Biochemist: Which surface of the target does this minibinder cover? The target is a Zona occludens toxin N-terminal domain-containing protein from Pseudomonadaceae.

Its sequence is: MTPPKIAYLEISPRQTGKTERLIQLAQPYLVAGRKVCFVTVKGLVEDLRRRLPGAVILEDGEDVLFGEDVENAVWFYDEFDWLNSTRIRADAFYATTPRFQRTAGINTSENDLLLRLIEANNRYFCRYTWQIHMSDILEEARASHSPEEFRLLYLGEFLK

The 64-residue starting binder is: SVFRLIAKRVRDEFGLEAILQFDDLSPDEFRVKDYEEGKNFKVIVKDGIVSAEEISEEEYDKLQ

The predicted pose of the binder on its target:
């Protein structure tokens, strides 16, 4: 079976607004009365509960509600490369800073979730990046990370 | 969506089957990267017409 088509895939560097964009995408569904399930990293859960009242905010691996509405919910996976419980769901929304470097030929859509999500998104993804002239944060990050970590986390370069 | 239309046009026009990275520049302008061959494109969508131009890596990096 081919994987289901997803609605949105963003792979962006750290601190470029990923979570805010997912919140904005979720809000119309809540206004329309749809059940929204939003999975994120532990440190963001309490803030998201305040930002998306009415949504079910879940941390990694947390059991969903009564199960009856799981298949009818609109799912959002925030920072999915940092989660262990991400599932590919039809019409769901995905965003991450890449956590792991991938090597073409070794990592494939058969063995890697991020590459599977790319296939489920018609082999494209959106990326938002730092403006070059806003470089003080990038210079500090470059100085405090190995070159490999910097390219992965702050430039979003996840596949070689 | 517009991304699907752009992807099809770029793939068809330039003979690509690659993974594409999309960056929004403005409502009508995008930069697109072929993740496998490293080719770069500027795309304009105007009046329902998609036009794509291959650009250098230097030009790509200047388009924020």
């Amino acid at each position: 079976m081919t994987p289901p088509k997803i609605a949105y895939l963003e792979i962006s560097p750290r601190q470029t607004g990923k979570t805010e964009r997912l919140i904005q995408l979720a809000q119309p569904y809540l206004v329309a009365g749809r059940k929204v399930c939003f999975v994120t990293v532990k440190g963001l859960v309490e803030d998201l509960r305040r930002r998306l009242p009415g949504a079910v905010i879940l941390e990694d691996g947390e059991d969903v509600l009564f199960g009856e509405d799981v298949e009818n919910a609109v799912w959002f996976y925030d920072e999915f490369d940092w989660l262990n419980s991400t599932r590919i769901r039809a019409d769901a929304f995905y965003a991450t800073t890449p956590r792991f470097q991938r090597t073409a030929g070794i990592n494939t859509s058969e063995n890697d979730l991020l590459l599977r999500l790319i296939e489920a998104n018609n082999r494209y993804f959106c990326r938002y990046t730092w403006q070059i002239h806003m470089s003080d944060i990038l210079e500090e990050a470059r100085a405090s990370h190995s070159p490999e970590e910097f390219r992965l986390l702050y430039l979003g370069e996840f596949l070689k | 969506s517009v991304f699907r239309l752009i992807a099809k046009r770029v793939r068809d026009e330039f003979g690509l089957e690659a993974i594409l990275q999309f960056d929004d520049l403005s409502p009508d302008e995008f930069r697109v990267k072929d993740y496998e061959e490293g080719k770069n494109f500027k795309v304009i969508v105007k009046d329902g017409i998609v036009s794509a131009e291959e650009i250098s890596e230097e030009e790509y990096d200047k388009l924020q």

Structural biologist: It covers the target strand from Y124 to R127 and its surroundings, pairing its own first strand with it through backbone hydrogen bonds. All structures and binding changes here are predictions, not measurements.

Biochemist: Each round makes one swap in the running best. What does I19Q do, in the loop before the binder's first strand?

Structural biologist: Computed binding goes down sharply. I19 rests against target I118, R123 and F125, a largely nonpolar patch that probably suits an amide poorly. The variant has no reliable pose, so its contacts are uncertain.

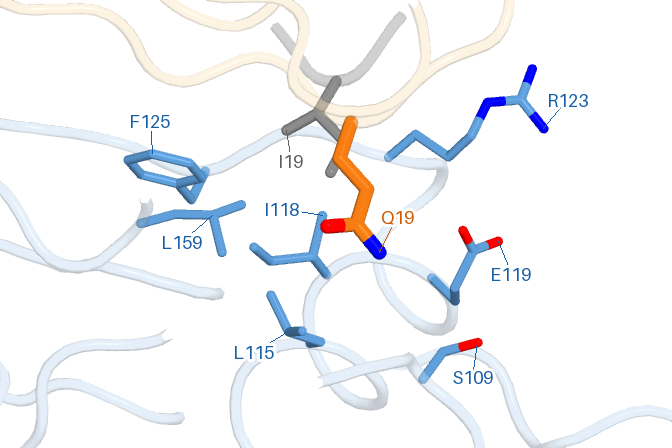
I19Q, with the old side chain gray, the new one orange, and target residues including I118, R123 and F125 blue. Throughout, dashed lines are the polar contacts of just the one model drawn; the text counts only contacts that most of the models share.

Biochemist: And A7I, in the first helix?

Structural biologist: It is expected to reduce affinity. The alanine only grazes target Y124. Isoleucine may crowd that spot, but the variant cannot be placed with confidence.

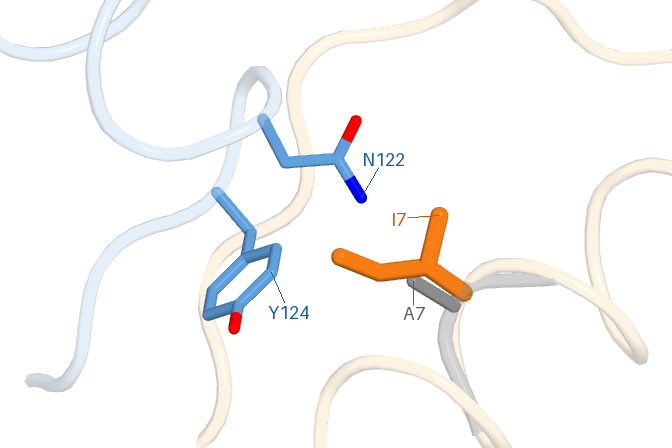
A7I laid onto the earlier design's pose, beside target N122 and Y124.

Biochemist: What about D24F, in the first strand?

Structural biologist: Computed binding goes up greatly, making this the running best. Aspartate hardly reaches target Y128, whereas phenylalanine packs against it and forms a backbone hydrogen bond with target R127. Binder F22 also gains contact with target C126. The ring plausibly secures this end of the strand pairing.

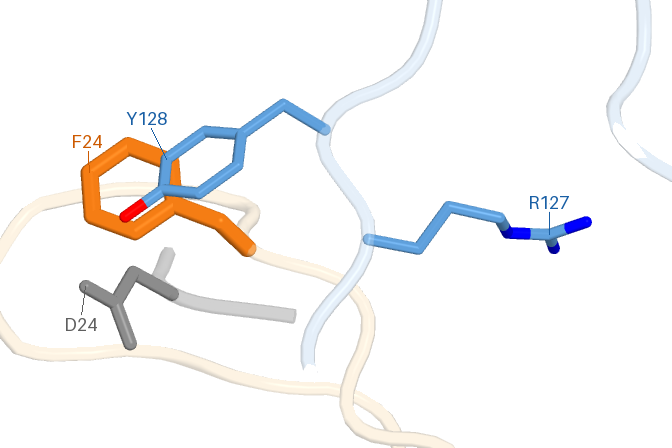
D24F with target R127 and Y128.

Biochemist: How does Y60D fare, in the second helix?

Structural biologist: Computed binding is essentially unchanged, so Y60 stays. Tyrosine just brushes target R127 and aspartate makes no lasting contact, so there seems little to lose.

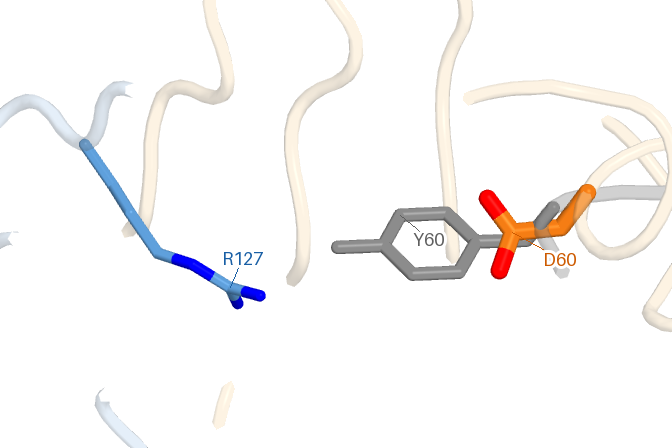
Y60D with target R127.

Biochemist: And L20V, in the first strand?

Structural biologist: It is computed to be strongly unfavorable. The L20 backbone hydrogen-bonds to target R123 and F125. Valine usually suits strands, so its shorter, beta-branched shape may be the trouble here, though no trustworthy pose is available to show that.

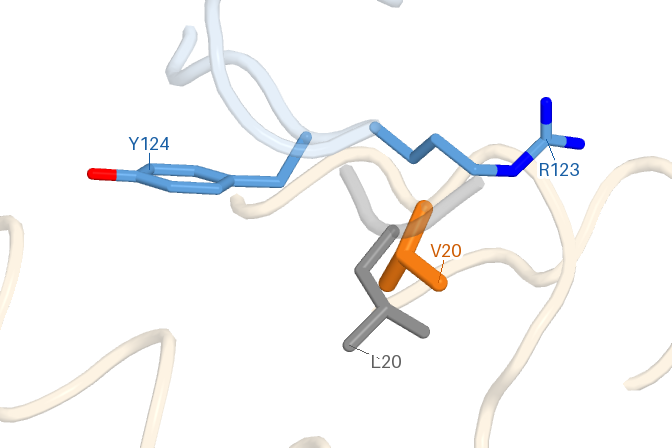
L20V with target R123 and Y124.

Biochemist: What happens with F24W?

Structural biologist: Computed binding goes down. Tryptophan still lies against target Y128 and adds a hydrogen bond to it, but the backbone bond to target R127 disappears. The larger ring may pull the strand out of line.

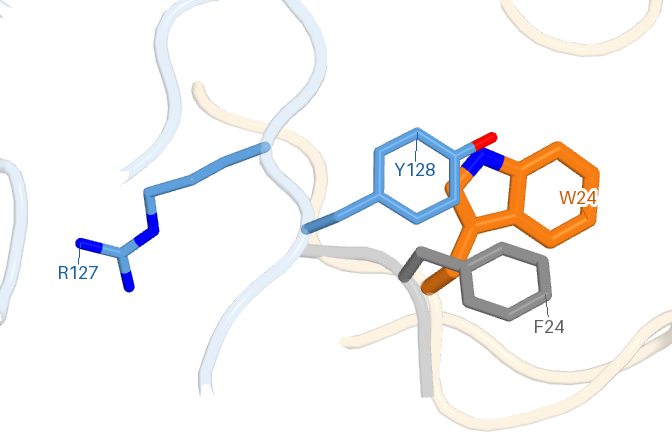
F24W with target R127 and Y128.

Biochemist: And F24K?

Structural biologist: That is also expected to reduce affinity, so F24 stays. Lysine only skims target R127 and Y128, losing both the packing and the backbone bond. A flexible, charged chain appears a poor substitute for the flat ring.

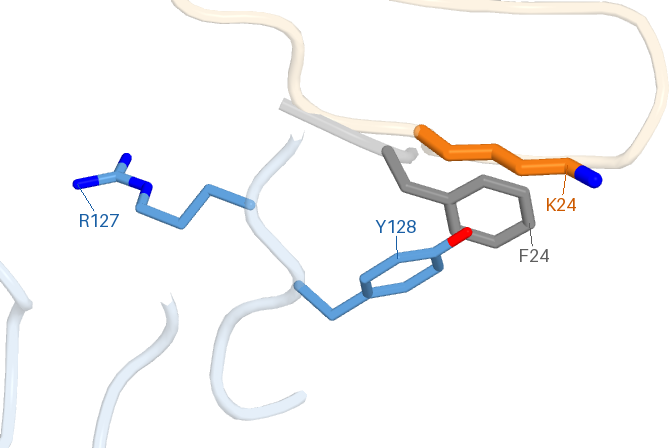
F24K with target R127 and Y128.

Biochemist: What does Q21Y do, in the same strand?

Structural biologist: Computed binding drops steeply. Glutamine lies across target F125 and R127. A rigid ring may not fit there, but the variant's placement is too uncertain to tell.

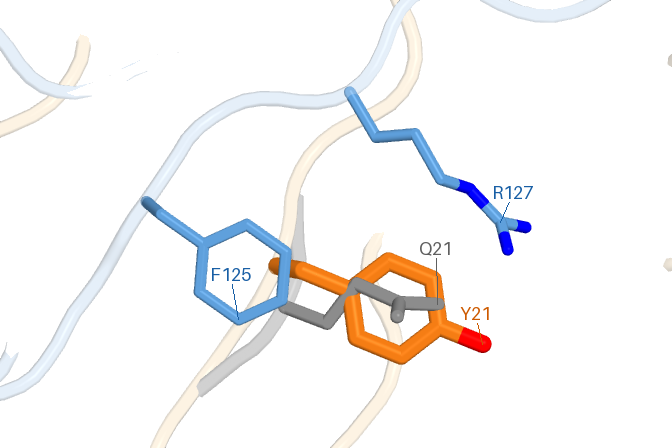
Q21Y with target F125 and R127.

Biochemist: How about F3I, in the first helix?

Structural biologist: The swap is computed to be unfavorable. Both residues contact target Y124 and C126, so the contacts alone don't explain it. Perhaps the ring covers them more fully.

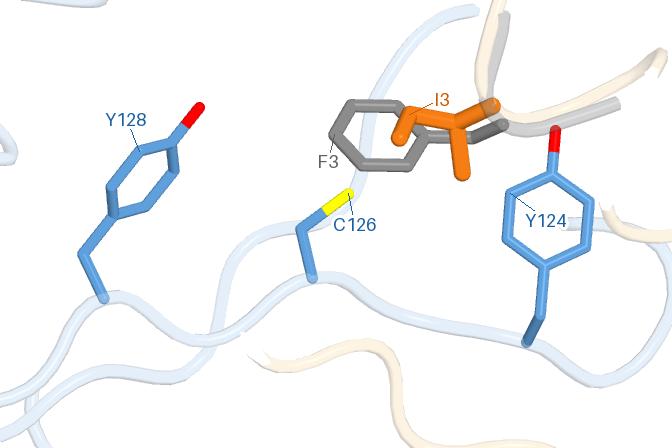
F3I with target Y124, C126 and Y128.

Biochemist: And F3D?

Structural biologist: It is expected to reduce affinity greatly. No dependable pose emerges, but replacing the ring against target Y124 and C126 with a small carboxylate probably sacrifices nonpolar packing, and burying a charge is costly.

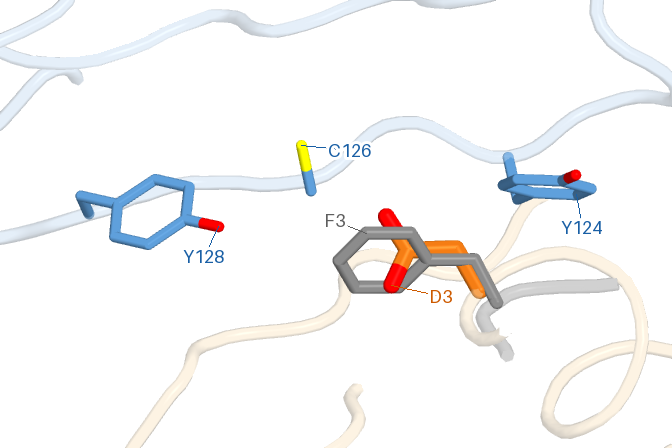
F3D laid onto the earlier design's pose, beside target Y124, C126 and Y128.

Biochemist: Back in the strand, what about Q21I?

Structural biologist: Computed binding goes down. Isoleucine keeps the contacts with target F125 and R127, but binder Y35 loses its packing against F125 and gains a hydrogen bond to the backbone of target L159. The cost may come from disturbing that neighbor.

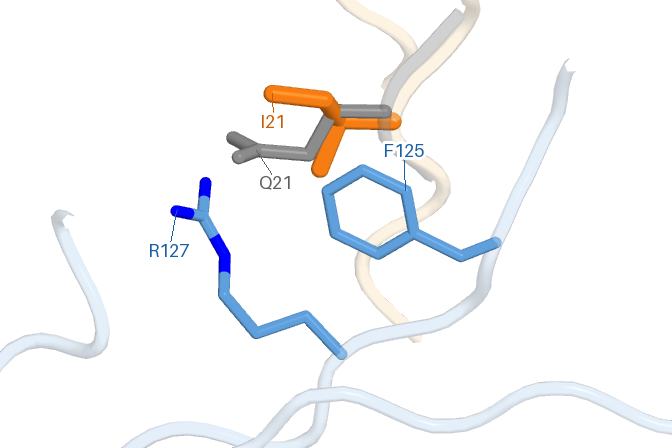
Q21I with target F125 and R127.

Biochemist: What comes of I19S?

Structural biologist: It is computed to be highly unfavorable. Serine keeps contact with target R123 but loses I118 and F125. Together with I19Q, that suggests this patch needs a hydrophobic side chain.

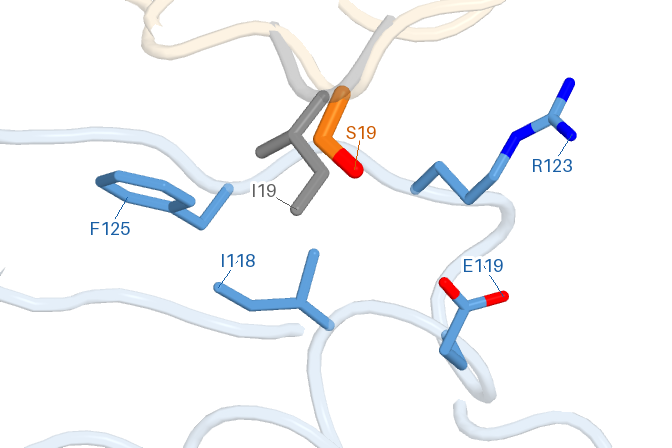
I19S with target I118, E119, R123 and F125.

Biochemist: And E36V, in a binder loop?

Structural biologist: Computed binding falls a long way. Valine cannot replace the salt bridge to target R123 and finds no stable contact. Two backbone hydrogen bonds also go, from binder E17 to target R123 and from binder F24 to target R127, suggesting a wider loosening.

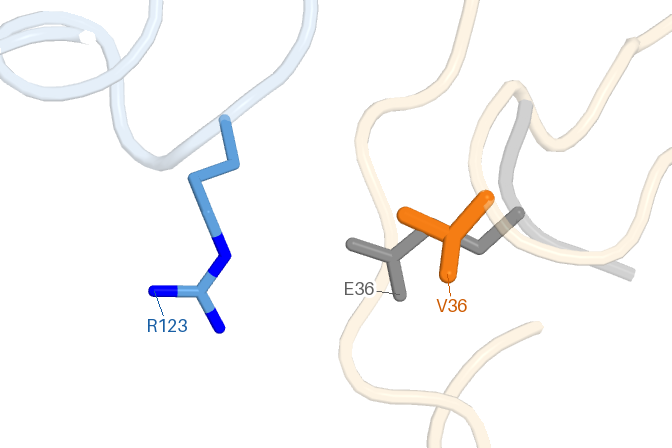
E36V with target R123.

Biochemist: What about S1N, at the binder's N-terminus?

Structural biologist: Predicted affinity stays about level, and S1 is kept. Serine grazes target Y124, while asparagine grazes both that and the target's own A7. Neither seems to contribute much.

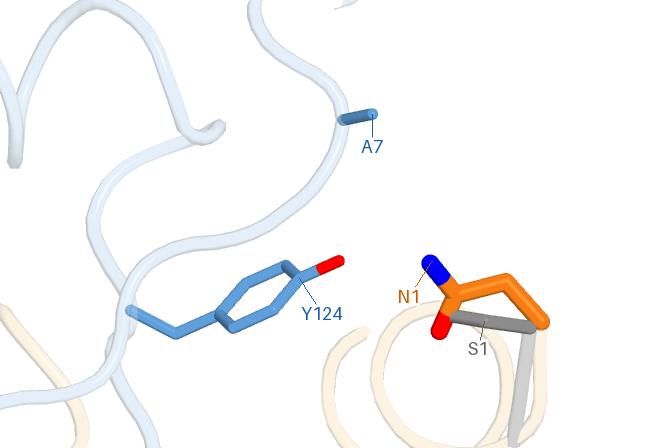
S1N with target A7 and Y124.

Biochemist: How does F22M fare, in the first strand?

Structural biologist: It is expected to enhance affinity greatly, and joins D24F in the running best. Methionine retains the packing against target Y124 and the backbone bonds to F125 and R127, while losing contact with C126. Those contacts don't explain the gain, though a flexible chain might settle in with less strain.

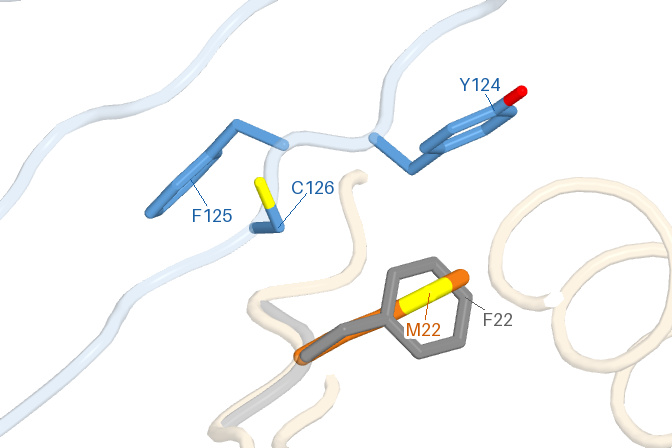
F22M with target Y124, F125 and C126.

Biochemist: And A18G, in the loop before that strand?

Structural biologist: Computed binding goes up, and the swap is carried forward. Either residue scarcely meets target R123, but other contacts shift: binder L20 gains target Y124, binder F3 loses it, and binder I19 loses target R123. Glycine's backbone freedom may let the interface reseat.

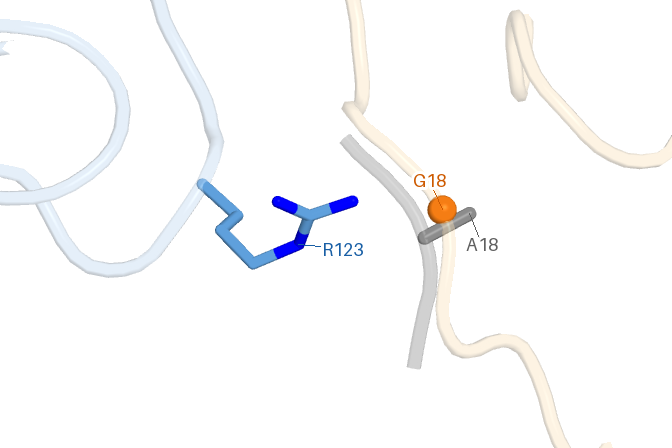
A18G with target R123.

Biochemist: What does L20M do?

Structural biologist: It is computed to be roughly neutral, so L20 stays. Methionine preserves the backbone bonds to target R123 and F125 and the packing against Y124. Binder F3 regains target Y124 while binder E36 loses its salt bridge, changes that may offset each other.

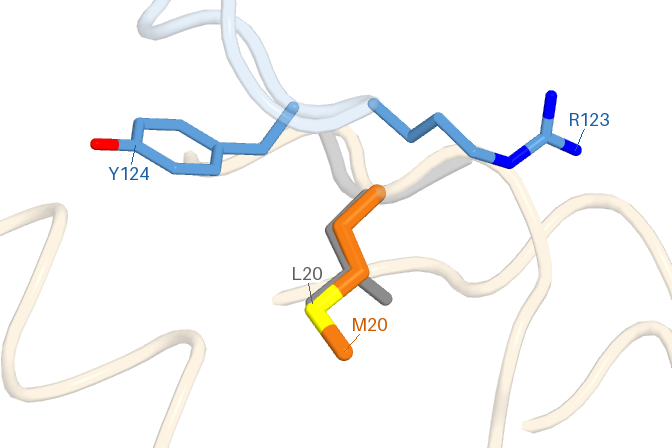
L20M with target R123 and Y124.

Biochemist: Which design comes out best overall?

Structural biologist: The one carrying D24F, F22M and A18G. Its computed binding is far above the start's, and its interface is predicted with confidence.

Its sequence is: SVFRLIAKRVRDEFGLEGILQMDFLSPDEFRVKDYEEGKNFKVIVKDGIVSAEEISEEEYDKLQ

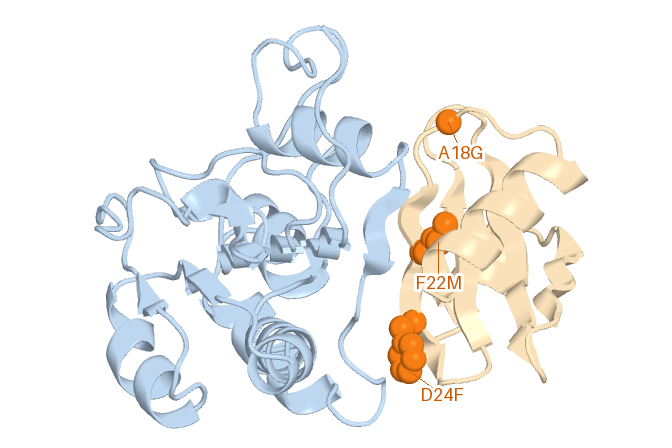
The whole final complex, with the target pale blue, the binder pale orange, and the changes A18G, F22M and D24F as orange spheres.

Biochemist: So what does this target want from a binder?

Structural biologist: The predictions favor a strand whose backbone, at binder positions 20, 22 and 24, pairs with target R123, F125 and R127. Along it, they prefer leucine or methionine at 20 and methionine at 22 against target Y124, glutamine at 21 across target F125 and R127, and phenylalanine at 24 against target Y128. Around it, they favor hydrophobic isoleucine at 19, phenylalanine at 3, flexible glycine at 18, and glutamate at 36 to pair with target R123.

They disfavor polar residues at binder position 19, aspartate or isoleucine at 3, isoleucine at 7, valine at 20 or 36, tyrosine or isoleucine at 21, and a charge or a larger ring at 24. The swaps at peripheral positions 1 and 60 leave computed binding about where it is.